The target is a reactive intermediate/imine deaminase from Bacteroidota.

Target sequence: MANKTPVFHPHVKDGFKSPAYSPGVICDGWLYVSGQTPIDYPSGQVMLGTIESETRKVMSNILEILEGAGCSFDDVVKTTVHLADIADFEIYNAVYASYFTGVLPARTTVQSVLNRGIKVEIDVVAKVPEQ

Starting nanobody, numbered sequentially along the chain: QVQLVETGGGLVQAGGSLRLSCAASGRSIRNFIMAWFRQAPGTEREFVALIYRKGKTDYADSVKGRFVISRDNDKNMAYLQMNSLKSEDTAIYYCGALLYITSSTISPPDSYDYWGQGTQVTVSS

Computed backbone of the complex, before any changes:
């Protein structure tokens, strides 16, 4: 039976832990990162802005969770991107692409109705480096 | 199992510097997040600094700009360079290690997998 290990963002306001999901889960050497929003974890505030600024904040949140599992963007194999408005694709894509080198992850990008007025939400799957 | 041994503590005048070392054995620290905590008499062990496997660092507000954490994976060592020391820095300093961030803060000592025995730092005025 495979065990699951949770991974958290390291600086969550008041140590809050959602009753419904983990920020990340390691199972069988794979890290599954929950859809990240442009939340500022230390303050608990959603940082609404341009698609450019929200994509940067989302990618920063993903990186901080990846680092807590010993991963970097180089370990990411799959991304799933939800945009509030598909017309934002070109701007989001330019920001997104700046985080990757080498073999790029597989990706899906779709338009979705998103919570709390945000423009972008992204989840990733990464291979946890072997010890 | 990982064993951690701190060295480099001692008596130093306010404004001075010390460098603490944490020697690991048993396993390579390249697979661990490394941290320093400290404990003054009558207090709880408090977070000082953390360094991720790939080198990102994080510091308690009280030491930012004065302390520098580093690691040398080839030597299996972690370090804490302490500059501009103050009397309130007097404490036993502990090296800790953990594999993953499994708590929503990095401050609780009980989230760490391994600890050293501690080294005393005393800052005199």
């Amino acid at each position: 039976m495979a065990n699951k290990t949770p991974v958290f963002h390291p600086h969550v306001k008041d140590g809050f832990k959602s009753p419904a999901y983990s920020p990340g889960v390691i199972c069988d050497g794979w890290l599954y990162v929950s859809g990240q929003t442009p939340i500022d974890y230390p303050s608990g505030q959603v940082m609404l802005g341009t698609i450019e600024s929200e994509t940067r904040k989302v990618m920063s949140n993903i990186l901080e969770i990846l680092e807590g599992a010993g991963c970097s963007f180089d370990d990411v194999v799959k991304t799933t991107v939800h945009l509030a408005d598909i017309a934002d694709f070109e701007i989001y894509n330019a920001v997104y692409a700046s985080y990757f080198t080498g073999v790029l992850p597989a990706r899906t990008t779709v338009q979705s109705v998103l919570n709390r007025g945000i423009k972008v939400e992204i989840d990733v799957v990464a291979k946890v480096p072997e010890q | 199992q990982v064993q951690l041994v701190e060295t480099g503590g001692g008596l130093v005048q306010a404004g001075g510097s010390l460098r603490l070392s944490c020697a690991a054995s048993g396993r390579s620290i390249r697979n661990f997040i490394m941290a320093w905590f400290r404990q003054a008499p009558g207090t709880e062990r408090e977070f000082v600094a953390l360094i991720y496997r790939k080198g990102k660092t994080d510091y308690a507000d009280s030491v930012k700009g004065r302390f520098v954490i580093s690691r040398d994976n080839d030597k299996n060592m972690a370090y804490l360079q302490m500059n501009s020391l103050k009397s309130e820095d007097t404490a036993i300093y502990y090296c800790g290690a953990l594999l993953y961030i499994t708590s929503s803060t990095i401050s609780p000592p009980d989230s760490y997998d391994y600890w050293g025995q501690g080294t005393q730092v005393t800052v005199s005025s």

All structures and effects on binding described here are computed predictions, not laboratory measurements.

The first variant, with the binder swaps Asn31 to Gln, Ile33 to Val, Asp58 to Glu and Thr105 to Asp, is predicted to be strongly affinity-lowering. In the starting design, Asn31 in CDR1 rests against target Gln131 and Asp58 in CDR2 hydrogen-bonds to target His11, while Ile33 and Thr105 only graze the surface. The variant cannot be placed reliably on the target, so no single swap can be blamed. The starting design is kept.

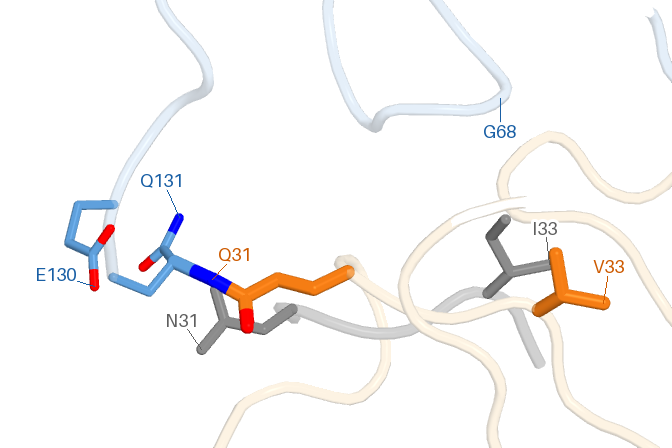
Asn31 to Gln and Ile33 to Val near target Gly68, Glu130 and Gln131, with old side chains gray, new ones orange and target residues blue. Here and below, any dashes link polar atoms that lie close in one sampled model; the text counts only contacts that most of the models share.

With Arg27 to Val in CDR1, predicted affinity is diminished versus the starting design. The long arginine side chain reaches target Gln131 and forms a hydrogen bond, whereas valine makes no lasting contact. A short, nonpolar side chain probably lacks both the reach and the donor groups for this job. Arg27 stays.

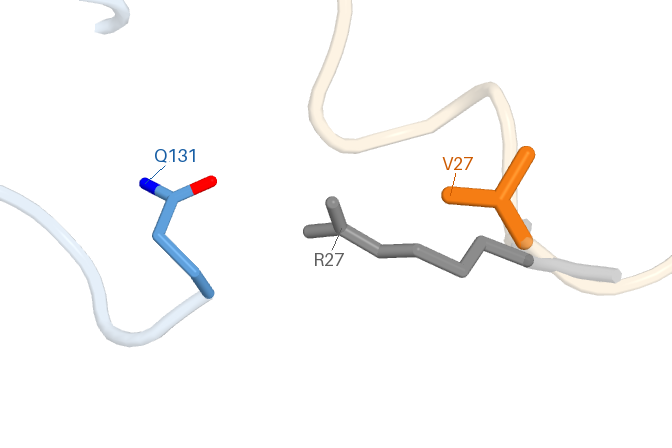
Arg27 to Val beside target Gln131.

Under Ser104 to Pro in CDR3, modelled affinity for the target goes up. Serine lies against Phe8, Val12 and Gly15 in a target loop, with hydrogen bonds to the backbones of Val12 and Gly15. Proline gives up the bond to Gly15, but keeps the main-chain bond to Val12 and extends the packing to target Lys17. Its ring adds nonpolar surface and restricts the backbone, which may hold CDR3 in a shape that suits this loop. Pro104 is carried forward.

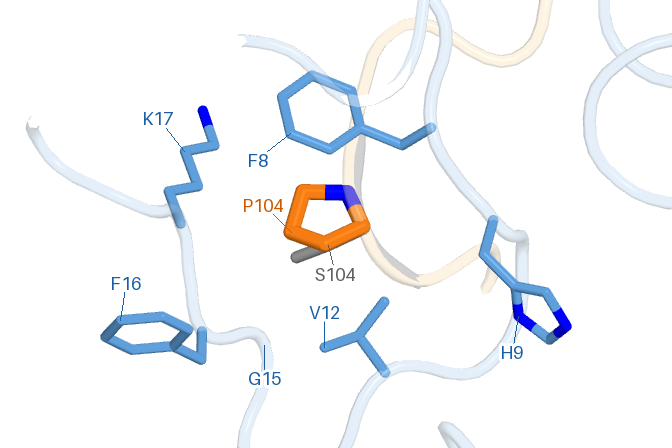
Ser104 to Pro among target Phe8, Val12, Gly15 and Lys17.

The expected effect of combining Tyr52 to Pro, Ile101 to Val, Ser103 to Val and Thr105 to Gln is that binding gets much weaker. Beforehand, Tyr52 in CDR2 leans on target Glu67, and Ile101 in CDR3 makes main-chain hydrogen bonds to target Phe8 and Gly68. Ser103 and Thr105 are marginal. No dependable complex emerges for the variant. Proline at 52 might distort CDR2, but that swap is not tested alone, and the whole set is dropped.

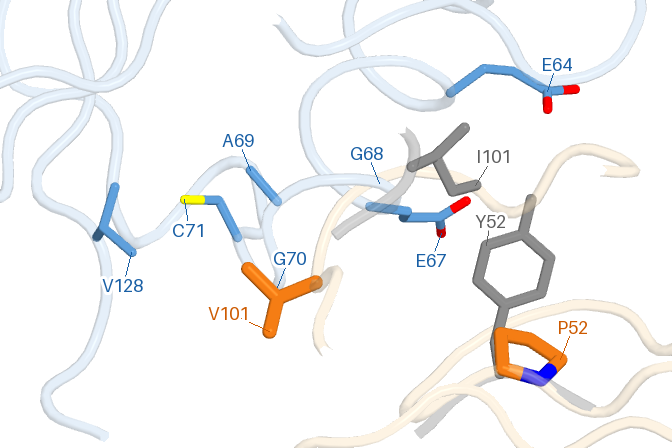
Ile101 to Val and Tyr52 to Pro, laid onto the earlier design's pose near target Glu64, Glu67 and Gly68.

The binder carrying Asp58 to Glu and Thr105 to Asn is predicted to outperform the best design so far. Glu58 keeps the hydrogen bond to target His11 and now also lies against that residue, plausibly because its extra methylene gives more reach. Binder Ile106 meanwhile loses its own packing with His11. Asn105, like threonine, only skims the target loop. The contacts point toward Glu58, though the paired swaps cannot be separated. Both are kept.

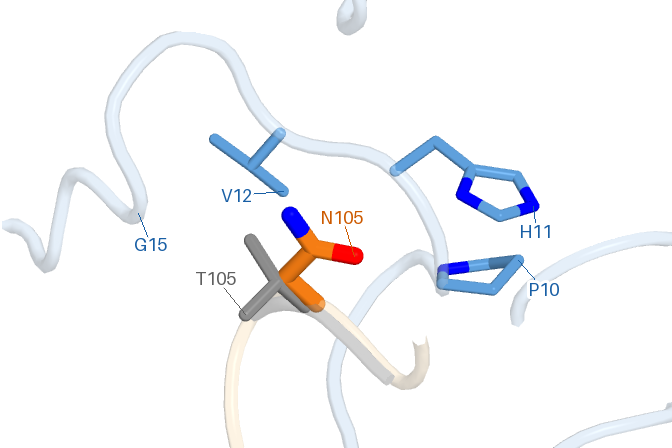
Thr105 to Asn near target Pro10, His11, Val12 and Gly15.

The variant with Asn31 to His and Ser103 to Arg binds better, according to the prediction. Asn31 at this stage both touches target Gln131 and hydrogen-bonds to it, and histidine retains only the packing. Arg103, like serine, hardly engages target Phe8 and His9. Elsewhere, binder Lys56 loses a salt bridge to target Glu64. These contacts do not explain the gain, but both swaps join the best design so far.

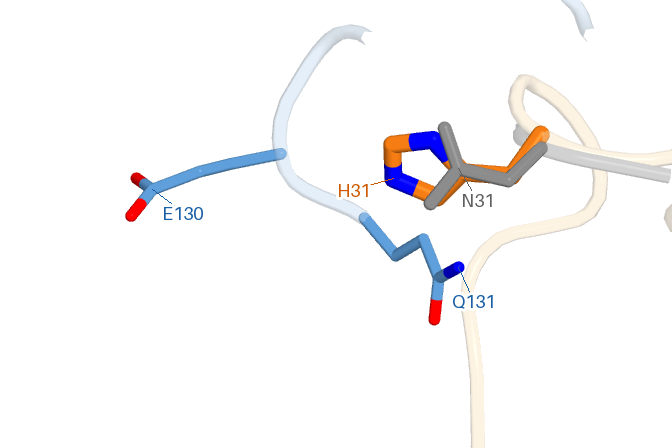
Asn31 to His beside target Glu130 and Gln131.

The Leu99 to Lys variant, in CDR3, is computed to be affinity-preserving. Leucine only brushes target Gly68 and Gln131, while lysine settles against Gln131. Binder Tyr52 gains contact with target Glu67 and Lys56 regains its salt bridge to target Glu64, but Pro104 loses its packing with target Gly15. Added contacts need not add up to a better design, and Leu99 is retained.

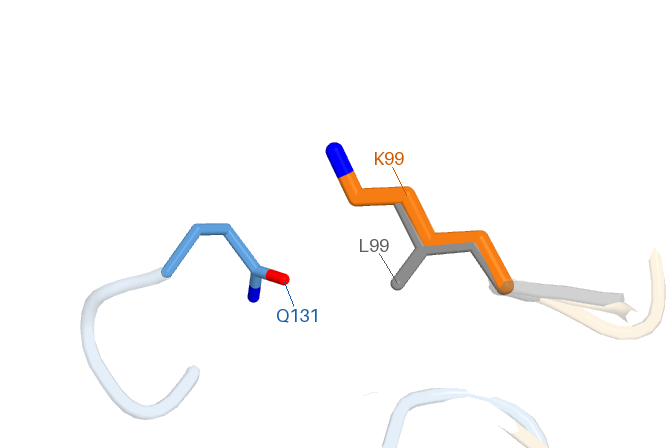
Leu99 to Lys beside target Gln131.

With Lys56 to Arg in CDR2, predicted affinity remains about that of the best design so far. Lysine forms a salt bridge with Glu67 on a target helix, and arginine's broader charged group spans Glu64 and Glu67. Either positive side chain seems to satisfy this acidic patch, with no clear reward for the wider reach. The swap is not adopted here.

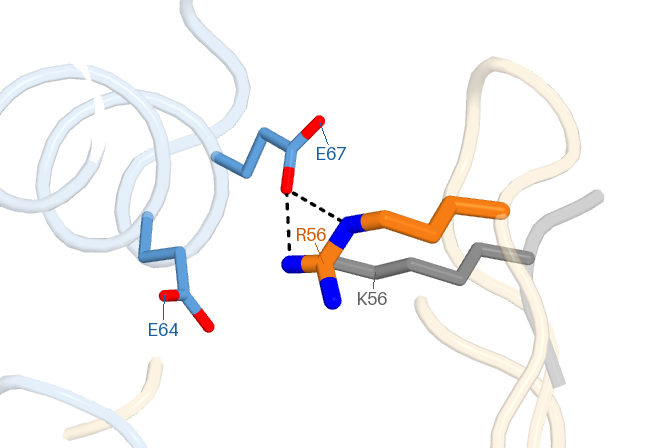
Lys56 to Arg facing target Glu64 and Glu67.

Under Tyr52 to Leu and Arg53 to Lys, both in CDR2, modelled affinity goes down sharply. Tyr52 at this point only grazes target Pro10 and His11, and leucine sits against target Glu67 instead. Lys53 keeps arginine's contact with target Gly70 but loses its hydrogen bond to the backbone of Glu67. Losing that bond, or the aromatic ring that may support the binder's loops, could contribute, but such modest contact changes do not account for so large a drop. Neither swap is kept.

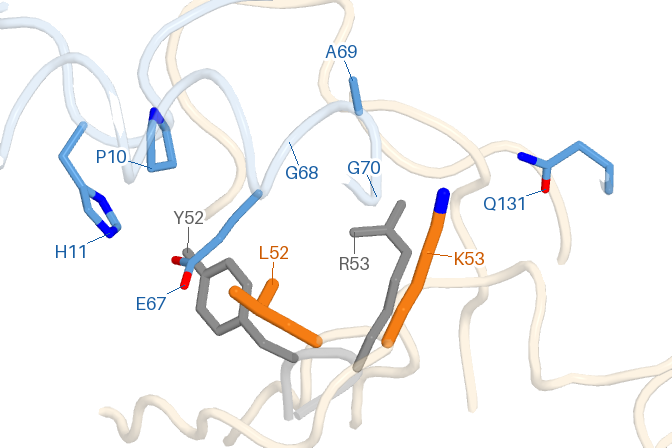
Arg53 to Lys and Tyr52 to Leu near target Pro10, His11, Glu67 and Gly70.

The expected effect of Ile106 to Phe in CDR3 is that binding gets weaker. Isoleucine rests on target Pro10 and shares a main-chain hydrogen bond with it. Phenylalanine touches Pro10 and His11 but loses that bond, and binder Glu58 stops packing against His11. The larger ring may push the backbone out of position. New contacts from binder Tyr52 to target Glu67 and from Asn105 to the backbone of target Val12 apparently do not compensate, so Ile106 stays.

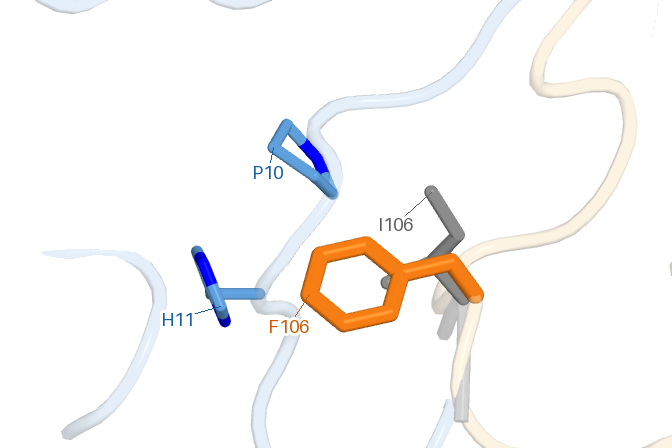
Ile106 to Phe beside target Pro10 and His11.

The binder carrying Tyr52 to Phe, Leu99 to Asp, Ile101 to Phe and Thr102 to Pro is predicted to fall far short of the best design so far. Of the original residues, only Ile101 is closely engaged, nestling among target Phe8, Pro10 and Gly68 and bonding through its backbone to Phe8 and Gly68. A bulky ring there, or a proline next door, could upset that geometry. With no trustworthy placement for the variant, this remains conjecture. The swaps are discarded.

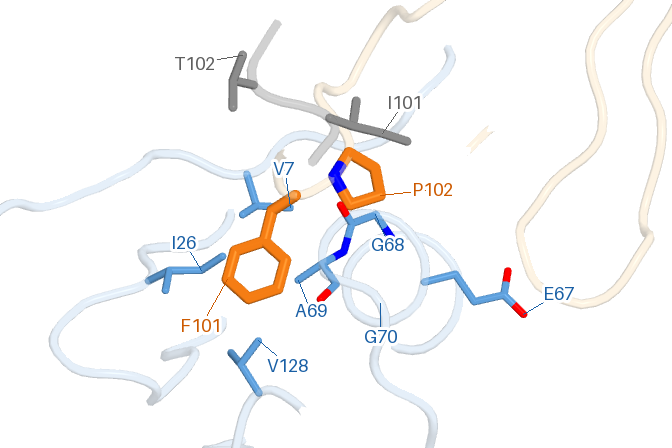
Ile101 to Phe and Thr102 to Pro, laid onto the earlier design's pose near target Val7, Ile26, Gly68 and Ala69.

The variant with Tyr100 to Asn, Ile101 to Leu, Thr102 to Gly and Ile106 to Val binds far worse, according to the prediction. Tyr100 covers a nonpolar patch of target Ile26, Ala69 and Val128 and hydrogen-bonds to Gln131, while Ile101 and Ile106 tie CDR3 to the target backbone. Small, polar asparagine would probably cover the patch poorly, and glycine may loosen the loop. Again the model finds no convincing complex to check these ideas against, and nothing is carried forward.

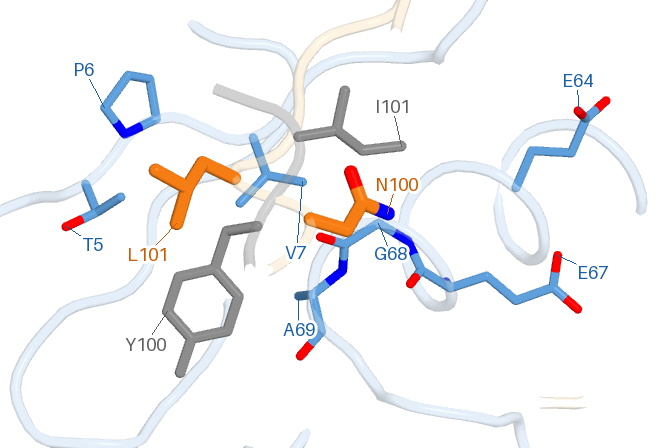
Ile101 to Leu and Tyr100 to Asn, laid onto the earlier design's pose near target Pro6, Val7, Gly68 and Ala69.

The variant combining Arg53 to Asn, Lys56 to Arg, Ile101 to Val and Thr102 to Val is computed to be affinity-enhancing. Asn53 stays against target Gly70 without bonding to the backbone of target Glu67, so that bond appears dispensable. Arg56 keeps the salt bridge to Glu67 and also lies along it, and binder Tyr52 regains contact there. Val101 preserves isoleucine's contacts, while Val102 remains peripheral.

Closer packing around Glu67 may help, but no swap can take the credit, and Arg56 alone made little difference. Val101 also appeared in an earlier set that fared badly, a reminder that a group's result does not condemn each member. All four swaps are kept.

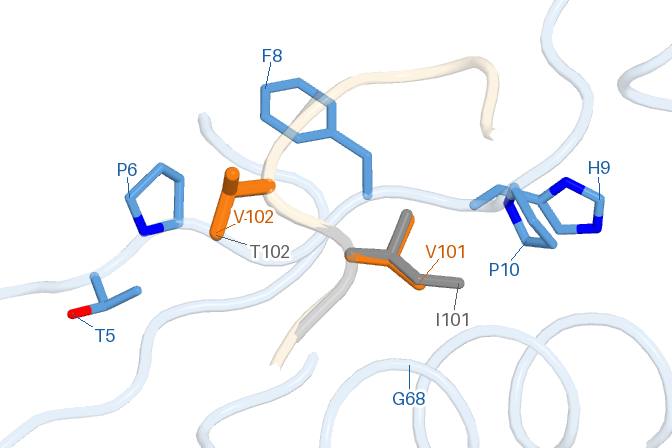
Ile101 to Val and Thr102 to Val near target Thr5, Pro6, Phe8, Pro10 and Gly68.

With Ile33 to Asn in CDR1, predicted affinity is diminished versus the best design so far. Both side chains make only glancing contact with target Glu67, so the effect is probably indirect. Binder Arg27 loses its hydrogen bond to target Gln131, while His31, Lys54 and Ile106 pick up contacts with target Glu130, Cys71 and His11, respectively. Isoleucine may help set the arrangement of the binder's loops, and it is retained.

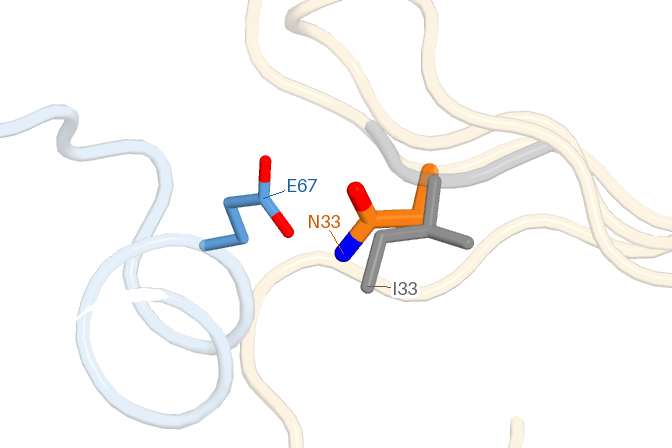
Ile33 to Asn near target Glu67.

Under Ile33 to Leu, Lys54 to Arg, Tyr100 to Phe and Val102 to Phe, modelled affinity goes down. Phe100 still covers target Ile26 and Ala69 but, lacking the hydroxyl, loses the hydrogen bond to Gln131, and its contact with Val128 goes too. Binder Arg27 also lets go of Gln131. Arg54 now meets target Ser72, His31 bonds to the backbone of target Glu130, and Ile106 reaches target His11, while positions 33 and 102 stay marginal. The lost bonds to Gln131 are a plausible cause, though no swap is isolated. None is kept.

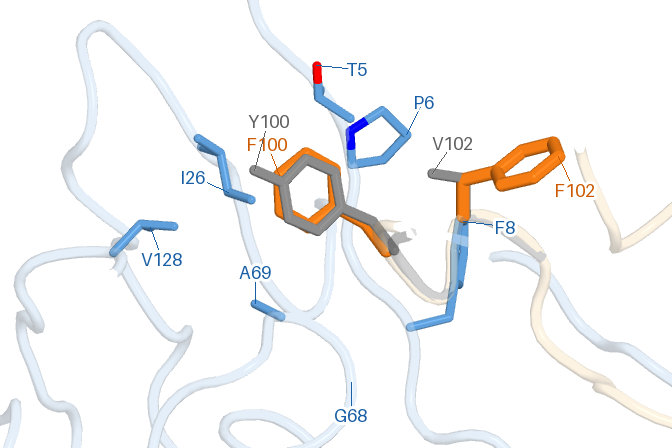
Tyr100 to Phe and Val102 to Phe near target Pro6, Phe8, Ile26, Ala69 and Val128.

The best design overall carries His31, Asn53, Arg56, Glu58, Val101, Val102, Arg103, Pro104 and Asn105. It is predicted to bind far better than the starting nanobody, with a confidently modelled interface.

Final sequence: QVQLVETGGGLVQAGGSLRLSCAASGRSIRHFIMAWFRQAPGTEREFVALIYNKGRTEYADSVKGRFVISRDNDKNMAYLQMNSLKSEDTAIYYCGALLYVVRPNISPPDSYDYWGQGTQVTVSS

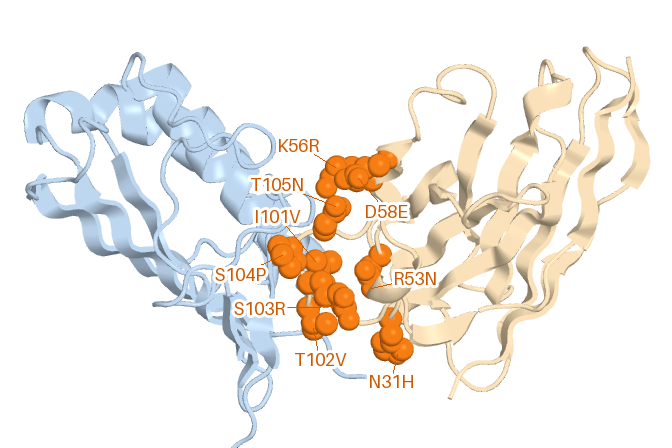
The whole final complex, with the target pale blue, the binder pale orange and side chains that differ from the start as orange spheres.

The predictions favor a binder whose CDR3 fits closely between the target's Phe8 to Lys17 loop and the helix bearing Gly68. That means tyrosine at 100 to cover the nonpolar patch and bond to target Gln131, a compact branched residue such as valine or isoleucine at 101, proline at 104 against the loop, and isoleucine at 106 on target Pro10. In CDR2, they favor a positive charge at 56 facing target Glu67, with Tyr52 alongside, Asn53 on target Gly70 and glutamate at 58 reaching target His11. In CDR1, Arg27 and His31 supply polar partners for Gln131. The preferences at 27, 33, 104 and 106 rest on single swaps, while most others are inferred from combinations.

The predictions argue against a short nonpolar residue at 27, asparagine in place of Ile33, an aromatic ring at 106, and Leu52 paired with Lys53. More tentatively, they discourage proline at 52, extra bulk at 101, and removing the ring or hydroxyl of Tyr100.